# Designing a minibinder against a DUF2237 domain-containing protein

Target sequence: MENSRNVLGNELEICCGSPVTGWYRNGKCETNLSDRGAHVICAEMTAEFLEFTKAQGNDLSTPAPMFDFPGLQPGDRWCLCASRWKEALDAGVAPPVVLPATEESALNYVSLEELKQNALDV

Starting minibinder: PLSRRQRRVIEEALRELRRRAAEYGIQVASQYDERRGRYVVALMVHGPDLSKEEAAEIARRILEAYLRRRGNPELLERIVFEVYNQ

Predicted structure:
Amino acid sequence: MENSRNVLGNELEICCGSPVTGWYRNGKCETNLSDRGAHVICAEMTAEFLEFTKAQGNDLSTPAPMFDFPGLQPGDRWCLCASRWKEALDAGVAPPVVLPATEESALNYVSLEELKQNALDV
Amino acid sequence: PLSRRQRRVIEEALRELRRRAAEYGIQVASQYDERRGRYVVALMVHGPDLSKEEAAEIARRILEAYLRRRGNPELLERIVFEVYNQ
């Protein structure tokens, strides 16, 4: 696997290892053509986002044991579908993002400015 | 409970489903529920472009076509779906 780049132009950092996230389940928000959801935006879950996105058909709160998905809680970090993050942004409930862990193709869906305005600052 | 032969036919159908479902971006997991004599087939779709209902219909059509070719269309009644979107 080539070194993926983040939206800042640097090497993509780990989003979360517990619960293990990412399309490749390696903790990074890496993607490929098979990832139809473009799980590239590393975001920290909020109660508001989890409720909103569930209502939109994207239930991240309920465990899916056959897929080793434990369900997320507020405070967990996860590689979100870029379109689901955009959907939440348009509704005013986008969860904060971790820019170093957000893969560069997120910029196909949202601007860097939008991401920065919702970023967790160090 | 399903016989050993019936389970083998369903497992063949599920292998075909896994292959075909990948073309639609649908991930598939399955397990046999011995108590109820049926397979639980979990489907995972991603993003808003393919609904849970559409994914279930795609999976059902693939399984139905395979089971008919195998001469066992009735086995479709022994498969239930759980569908997720993430």
């Amino acid at each position: 696997m080539e070194n993926s780049r983040n939206v800042l132009g640097n090497e993509l950092e780990i989003c979360c290892g517990s619960p293990v996230t990412g399309w490749y389940r390696n903790g990074k928000c890496e993607t490929n053509l098979s990832d139809r959801g473009a799980h590239v935006i590393c975001a920290e879950m909020t109660a508001e986002f989890l409720e909103f996105t569930k209502a939109q058909g994207n239930d991240l709160s309920t465990p899916a044991p056959m897929f080793d998905f434990p369900g997320l809680q507020p405070g967990d970090r996860w590689c979100l579908c870029a379109s689901r993050w955009k959907e939440a942004l348009d509704a005013g409930v986008a969860p904060p993002v971790v820019l170093p862990a957000t893969e560069e193709s997120a910029l196909n869906y949202v601007s860097l400015e939008e991401l920065k305005q919702n970023a967790l600052d160090v | 409970p399903l016989s050993r032969r019936q389970r083998r036919v369903i497992e063949e159908a599920l292998r075909e489903l896994r292959r075909r479902a990948a073309e639609y971006g649908i991930q598939v997991a399955s397990q046999y529920d011995e108590r109820r004599g049926r397979y639980v087939v979990a489907l995972m779709v991603h993003g808003p472009d393919l609904s849970k209902e559409e994914a279930a219909e795609i999976a059902r059509r693939i399984l139905e076509a395979y089971l008919r070719r195998r001469g066992n269309p009735e086995l479709l009644e022994r498969i239930v779906f759980e569908v997720y979107n993430q």

All structures and outcomes here reflect how a computational model sees the interface, and none comes from an experiment.

1. With Q86W, the starting design is expected to be a weaker binder. The binder's C-terminal Gln86 makes a backbone hydrogen bond to target His39 and rests against target Leu60 and Phe69. Tryptophan keeps all of this and reaches Phe67 too, so the contacts do not explain the loss, though the indole may be too bulky here. The starting design remains the running best.

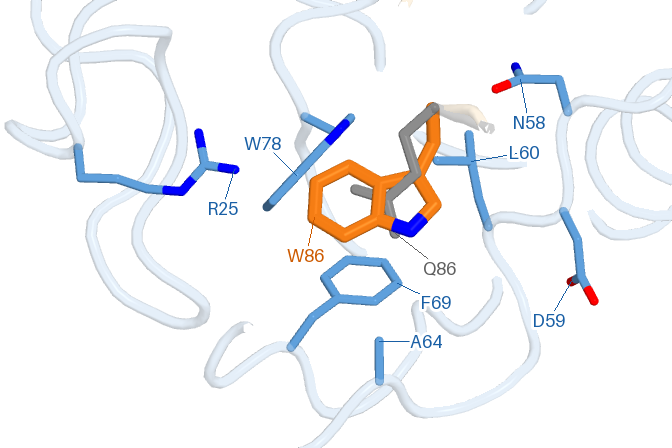
Q86W near target Asp59, Leu60 and Phe69, with the old side chain in gray, the new one in orange and target residues in blue. Dashes in these pictures mark polar contacts in a single prediction; some don't hold up in repeat predictions, and the text doesn't count them.

2. Q31W, in the binder's first strand, leaves predicted binding about the same. Glutamine and tryptophan both lie against target Met66, and binder Gln27 picks up a contact with target Phe67. The larger nonpolar surface apparently buys nothing, and Gln31 stays.

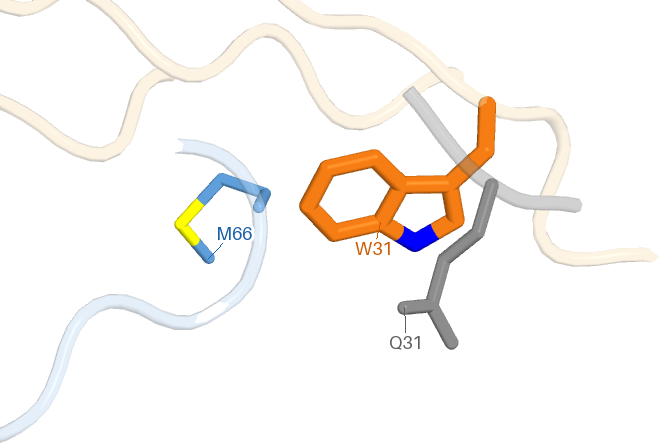
Q31W beside target Met66.

3. The pair Q27F and P48V comes out behind in the prediction. In the binder's first strand, Gln27 only grazes target Trp23 and Phe67, whereas phenylalanine settles against Trp23. Valine retains the loop proline's contact with target Arg84, and binder Gly47 gains a backbone hydrogen bond to that arginine. These apparent gains leave the result unexplained, and both mutations are dropped.

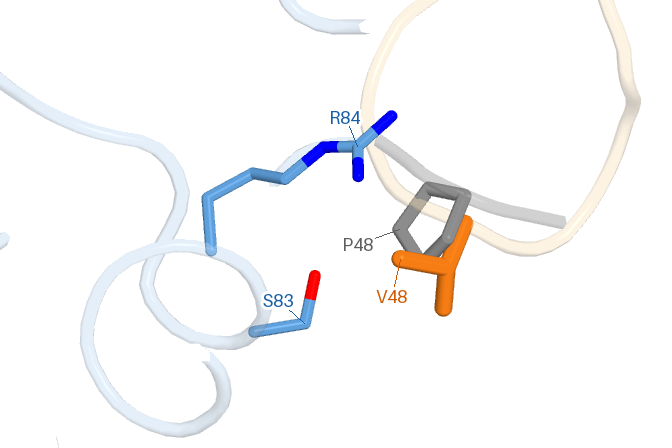
P48V with target Ser83 and Arg84.

4. Y24H, in the binder's first helix, makes no real difference to the prediction. Either ring only brushes target Arg36, which suggests that this side chain contributes little. Tyr24 is retained.

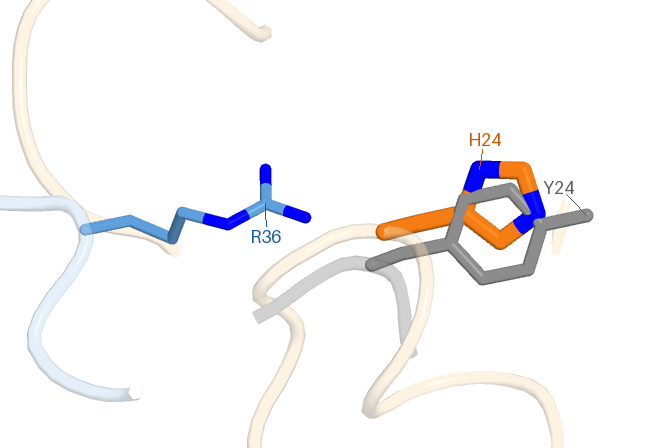
Y24H next to target Arg36.

5. The modelled interface improves with P48Y. The binder's loop proline contacted only target Arg84, but tyrosine spreads across Ser83, Arg84 and Glu87 on a target helix and hydrogen bonds to Glu87. A ring with a polar tip seems well suited here, since it can cover the aliphatic parts of charged side chains while offering a hydroxyl to a carboxylate. Binder Asp49 also gains a salt bridge with target Arg36. This becomes the running best.

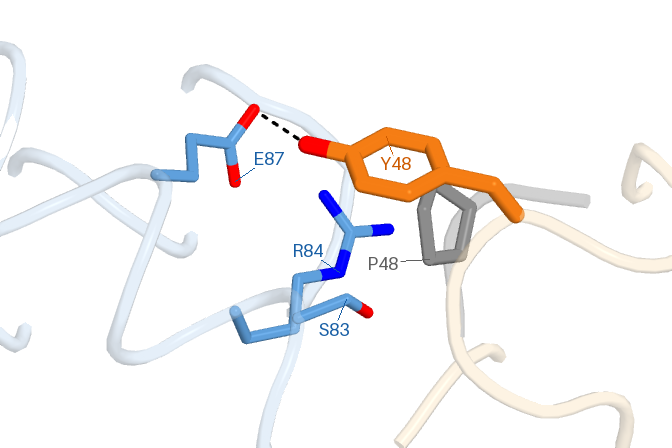
P48Y with target Ser83, Arg84 and Glu87.

6. Together, Q31H, A42R and D49R are predicted to destabilize the complex severely, and the binder can no longer be placed reliably. In the running best, Gln31 touches target Met66, Ala42 sits against target Met66 and Phe67, and Asp49 pairs with target Arg36. Arginine at 42 could force a long, charged group into a hydrophobic contact, and arginine at 49 could repel Arg36. Neither effect is isolated, and all the mutations are discarded.

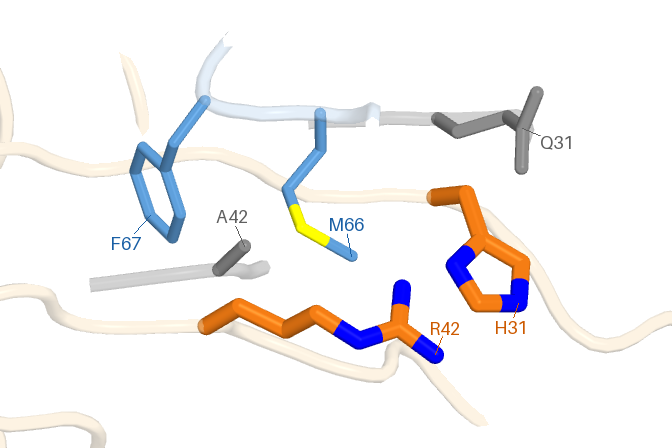
A42R and Q31H with target Met66 and Phe67.

7. Predicted binding is weaker with A42L and D49F. Leucine in the binder's second strand holds target Phe67 but loses Met66, while phenylalanine replaces the salt bridge to target Arg36 with simple packing. Binder Tyr48 and Tyr84 lose target Ser83 and Ala64 respectively, although Tyr48 gains a hydrogen bond to target Arg84. The extra bulk may shift the binder's seating, but either mutation could be responsible. Neither is kept.

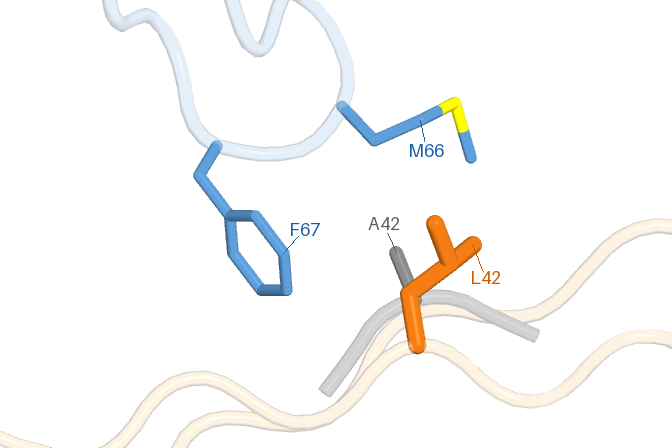
A42L against target Met66 and Phe67.

8. A design carrying Y24R and H46T also comes out behind in the prediction. Binder residue 24 loses the backbone hydrogen bond it makes to target Arg36 in the running best. In the binder's loop, His46 lies against target Trp23 and His39; threonine keeps Trp23 and makes backbone hydrogen bonds with target Gly37 and His39. Binder Asn85 trades its bond to target Arg84 for bonds to Gly57 and Asn58. The new bonds may not make up for the lost ring, though Y24R could contribute, and the pair is set aside.

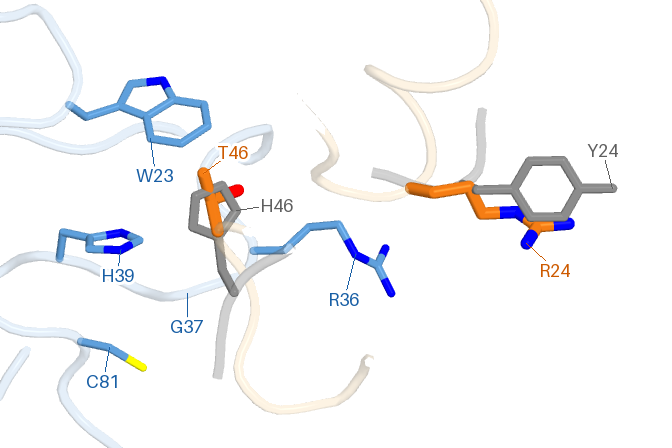
H46T and Y24R among target Trp23, Arg36, Gly37 and His39.

9. Combining V40I and Q86H gives what is expected to be a stronger binder. Isoleucine, like valine, meets target Met66 from the binder's second strand. Histidine preserves glutamine's contacts with target His39, Leu60 and Phe69 and adds a hydrogen bond to the backbone of target Asp59. Binder His46 now reaches target Gly37, and binder Lys52 bonds to the backbone of target Gly57. A compact polar ring may fit position 86 better than tryptophan did, but the credit cannot be divided. Both mutations enter the running best.

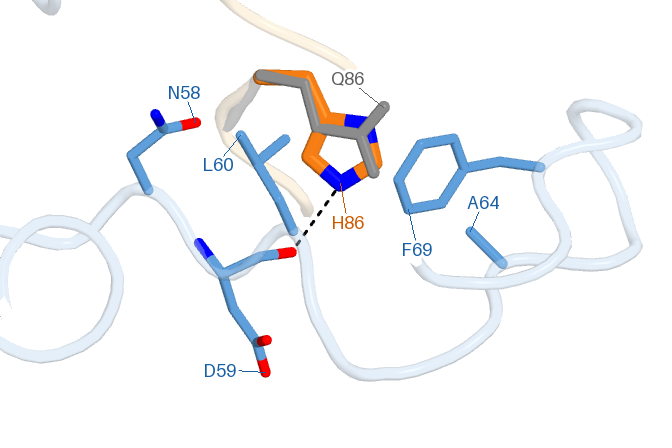
Q86H with target Asp59, Leu60 and Phe69.

10. The modelled interface deteriorates with Y48A. Alanine cannot reach the target helix, so the packing against Ser83 and Glu87 and the hydrogen bond to Glu87 disappear. Binder His46, Asp49 and Lys52 also lose their respective contacts with target Gly37, Arg36 and Gly57, suggesting that the tyrosine steadies the surrounding loop. Tyr48 stays.

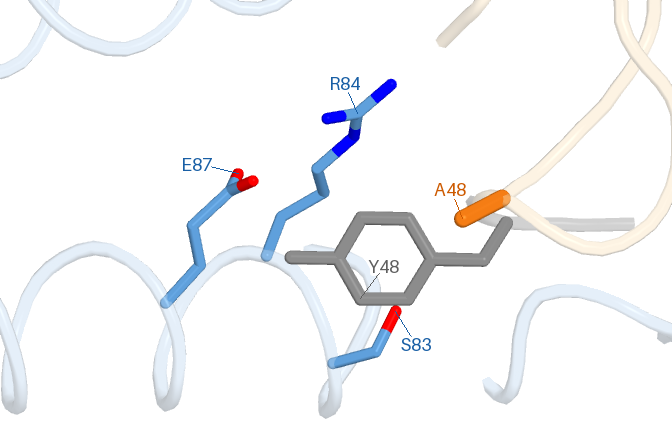
Y48A facing target Ser83, Arg84 and Glu87.

11. H86P makes predicted binding far weaker, and the model finds no dependable arrangement for the complex. Binder His86 bonds to target His39 and Asp59 and leans on target Leu60 and Phe69. Proline has neither a polar side chain nor a backbone NH, and it restricts the chain's conformation, any of which could upset this anchor. The histidine is retained.

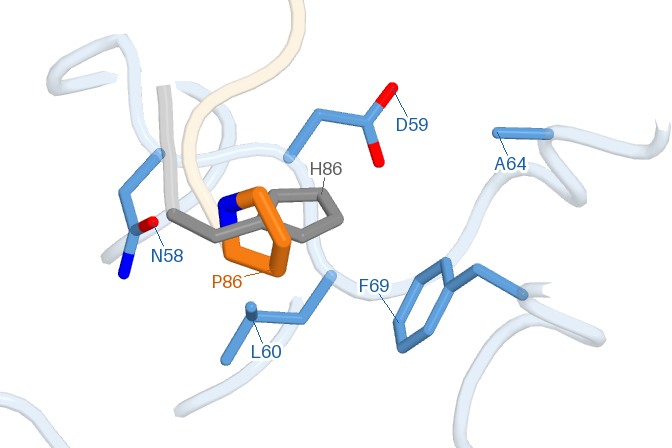
H86P near target Asp59, Leu60 and Phe69.

12. With Q6E, Y24Q and E82L, the prediction is essentially unchanged. Binder position 6 stays clear of the target, and glutamine at 24 skims target Arg36 as tyrosine did. Leucine in the binder's third strand gives up the glutamate's marginal contact with target Met66. All look peripheral, and none is adopted from this design.

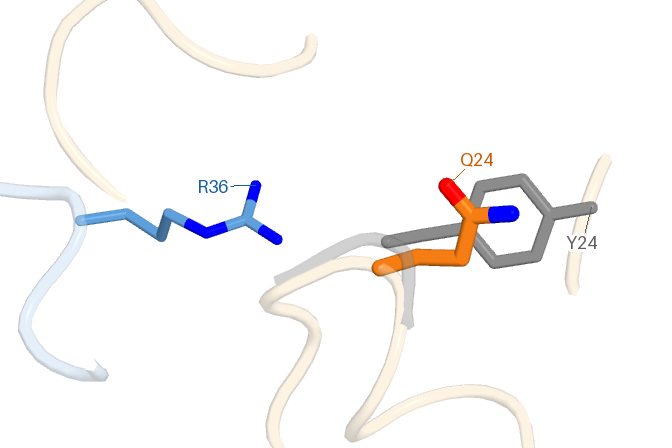
Y24Q beside target Arg36.

13. S30G, G47A and E82A come out far behind in the prediction. Binder positions 30 and 82 had only faint contact with target Met66. Binder Gly47 lies near target Cys81, Ser83 and Arg84, but alanine ends up by Arg36 and Gly37 instead. Binder Tyr48 loses its hydrogen bond to target Glu87, and Gln27 moves from target Trp23 to Phe67. The loop may have no room for a methyl group, although glycine at 30 could also loosen the strand. The running best is unchanged.

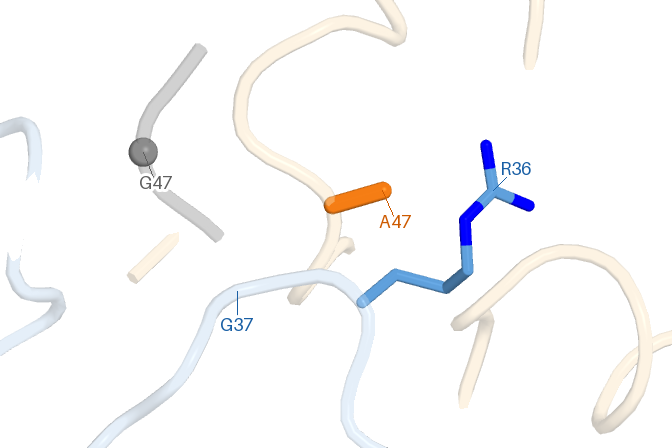
G47A with target Arg36 and Gly37, the old binder superimposed on the new pose.

14. The combination of Y24H, A42L and H46F is expected to be a much weaker binder, and its position on the target becomes uncertain. Y24H was harmless alone, which points toward the other mutations. Leucine may crowd target Met66 and Phe67, while phenylalanine is larger and less polar than the histidine nestled among target Trp23, Gly37 and His39. Their effects cannot be separated, and nothing is carried forward.

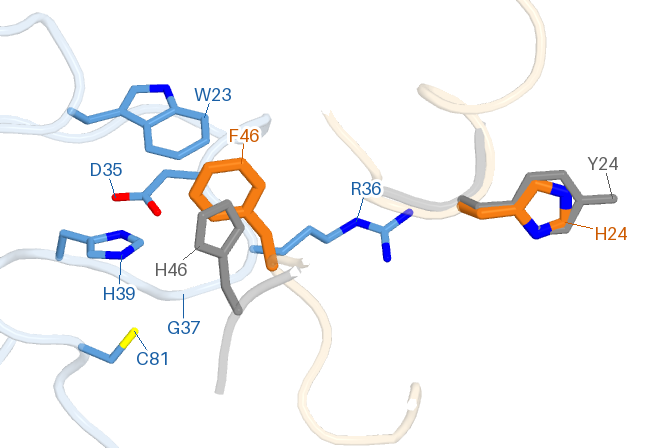
H46F and Y24H near target Trp23, Arg36, Gly37 and His39, with the variant laid onto the earlier design's pose.

15. P1G, D49A and E82L are together predicted to stabilize the complex. Neither Gly1 nor Leu82 of the binder engages the target, and Ala49 gives up the salt bridge to target Arg36. Binder Tyr48 exchanges its contact with target Ser83 for packing and a hydrogen bond with Arg84, while binder Lys52 releases target Gly57. The loop may now seat the tyrosine better, but no single mutation can be credited. The salt bridge appears dispensable, and this design becomes the running best.

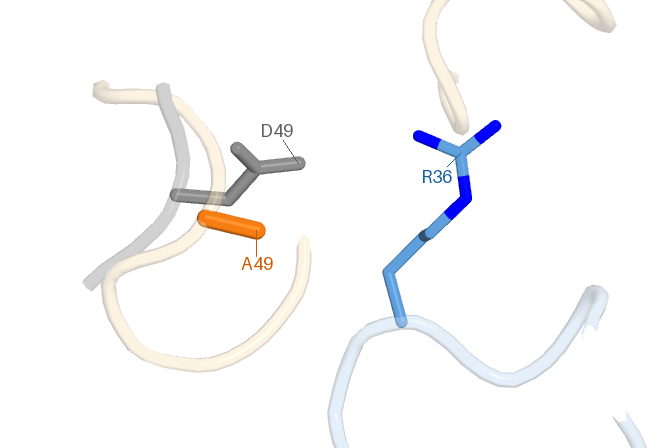
D49A next to target Arg36.

16. Predicted binding holds level with Q6E, Q31E and E57R. Binder positions 6 and 57 are on helices and make no lasting contact with the target. Glutamate at 31 lies against target Met66 as glutamine did, presumably through the methylene groups they share. These mutations are not kept.

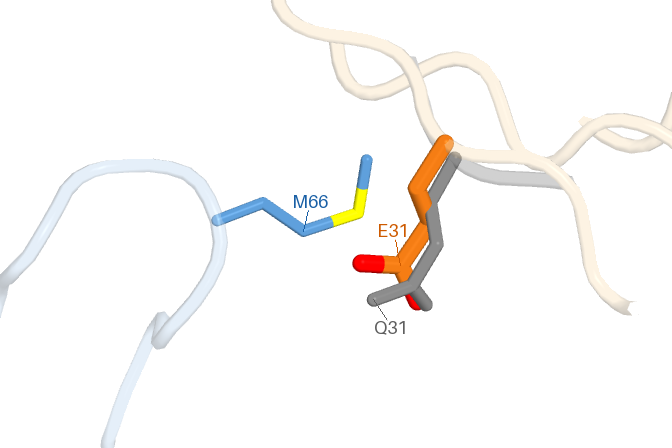
Q31E against target Met66.

17. On its own, G47L makes the modelled interface deteriorate sharply. Like alanine before it, leucine leaves the glycine's spot near target Cys81, Ser83 and Arg84 and ends up by Arg36. Binder Tyr48 loses its hydrogen bond to target Arg84, His86 loses its backbone bond to target His39, and Gln27 again slips from target Trp23 to Phe67. The loop probably needs glycine's small size or its backbone freedom, and Gly47 stays.

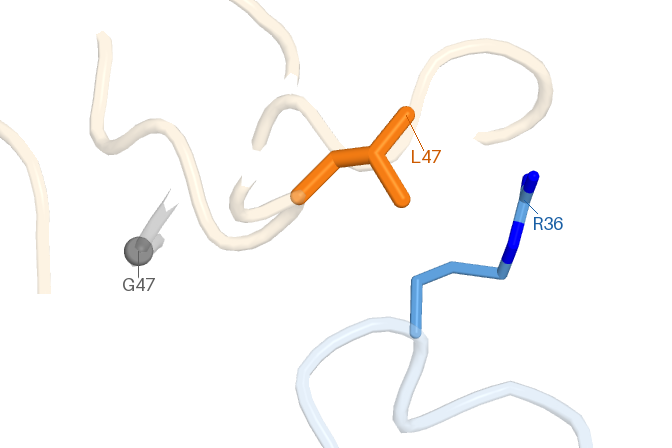
G47L with target Arg36, the old binder superimposed on the new pose.

18. A29Y with K52M is predicted to destabilize the complex substantially. Tyrosine in the binder's first strand still contacts target Met66 and Phe67, but binder Gln31, Ile40 and Ala42 all lose Met66, even as binder Tyr84 gains it. Residue 52 only brushes target Gly57 either way. The likeliest reading is that the ring fills the hollow where Met66 sat, although A29Y is not tested alone. Both mutations are rejected.

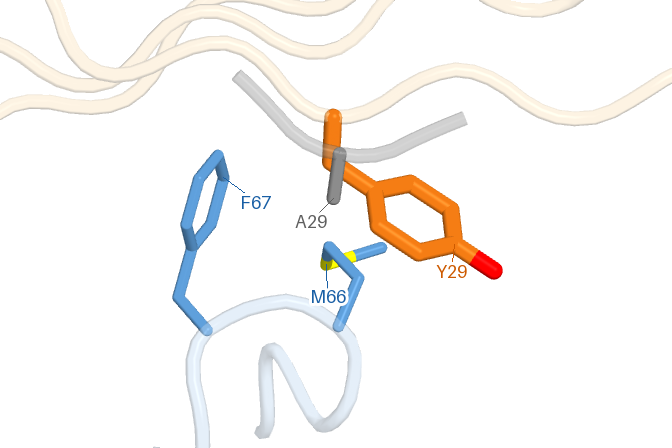
A29Y with target Met66 and Phe67.

19. Q31E and E74V leave the modelled interface about as it was. Glutamate again maintains the contact with target Met66, and position 74, in the binder's third helix, stays away from the target. The running best stands.

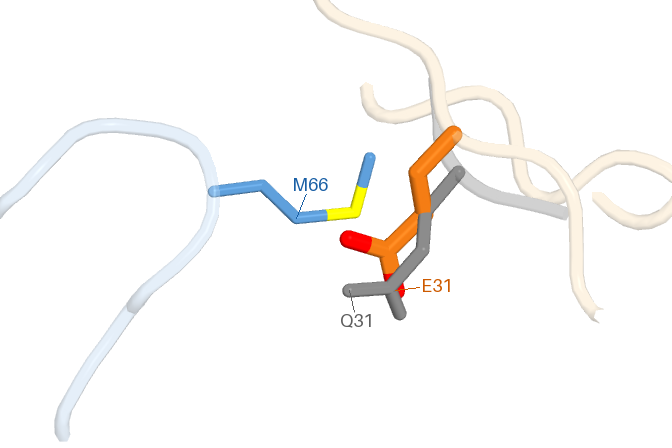
Q31E beside target Met66.

The best design overall is design 15, which carries P1G, V40I, P48Y, D49A, E82L and Q86H and is expected to be a much stronger binder than the start.

Final sequence: GLSRRQRRVIEEALRELRRRAAEYGIQVASQYDERRGRYIVALMVHGYALSKEEAAEIARRILEAYLRRRGNPELLERIVFLVYNH

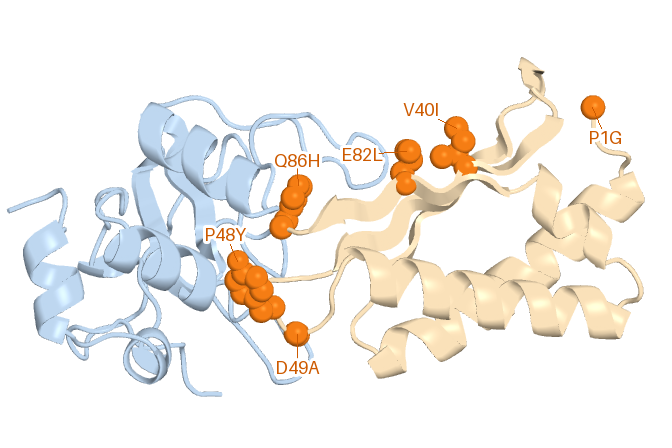
The whole final complex, with the target in pale blue, the binder in pale orange and side chains that differ from the start as orange spheres.

For this target, the predictions favor a nonpolar sheet face that receives its Met66 and Phe67. On the binder, Ala29 and Ala42 appear to leave room, while Ile40, Met44 and Tyr84 supply the surrounding packing. Position 31 also touches Met66 but accepts glutamine, glutamate or tryptophan.

In the binder's loop, the predictions favor histidine at 46 against target Trp23 and His39, glycine at 47, and tyrosine at 48 to pack and hydrogen bond with target Arg84 and Glu87. At the C-terminus, they favor a moderately sized polar residue such as His86, which bonds to target His39 and Asp59 while touching Leu60 and Phe69. Binder Asn85 adds a hydrogen bond to target Arg84, and the backbone of binder Glu23 bonds to target Arg36, with no apparent need for a salt bridge from position 49.

The clearest things to avoid are a bulky side chain at 47, alanine at 48, and proline or tryptophan at 86. Enlarging 29 or 42 and replacing His46 also look unfavorable, though that evidence comes only from combined mutations.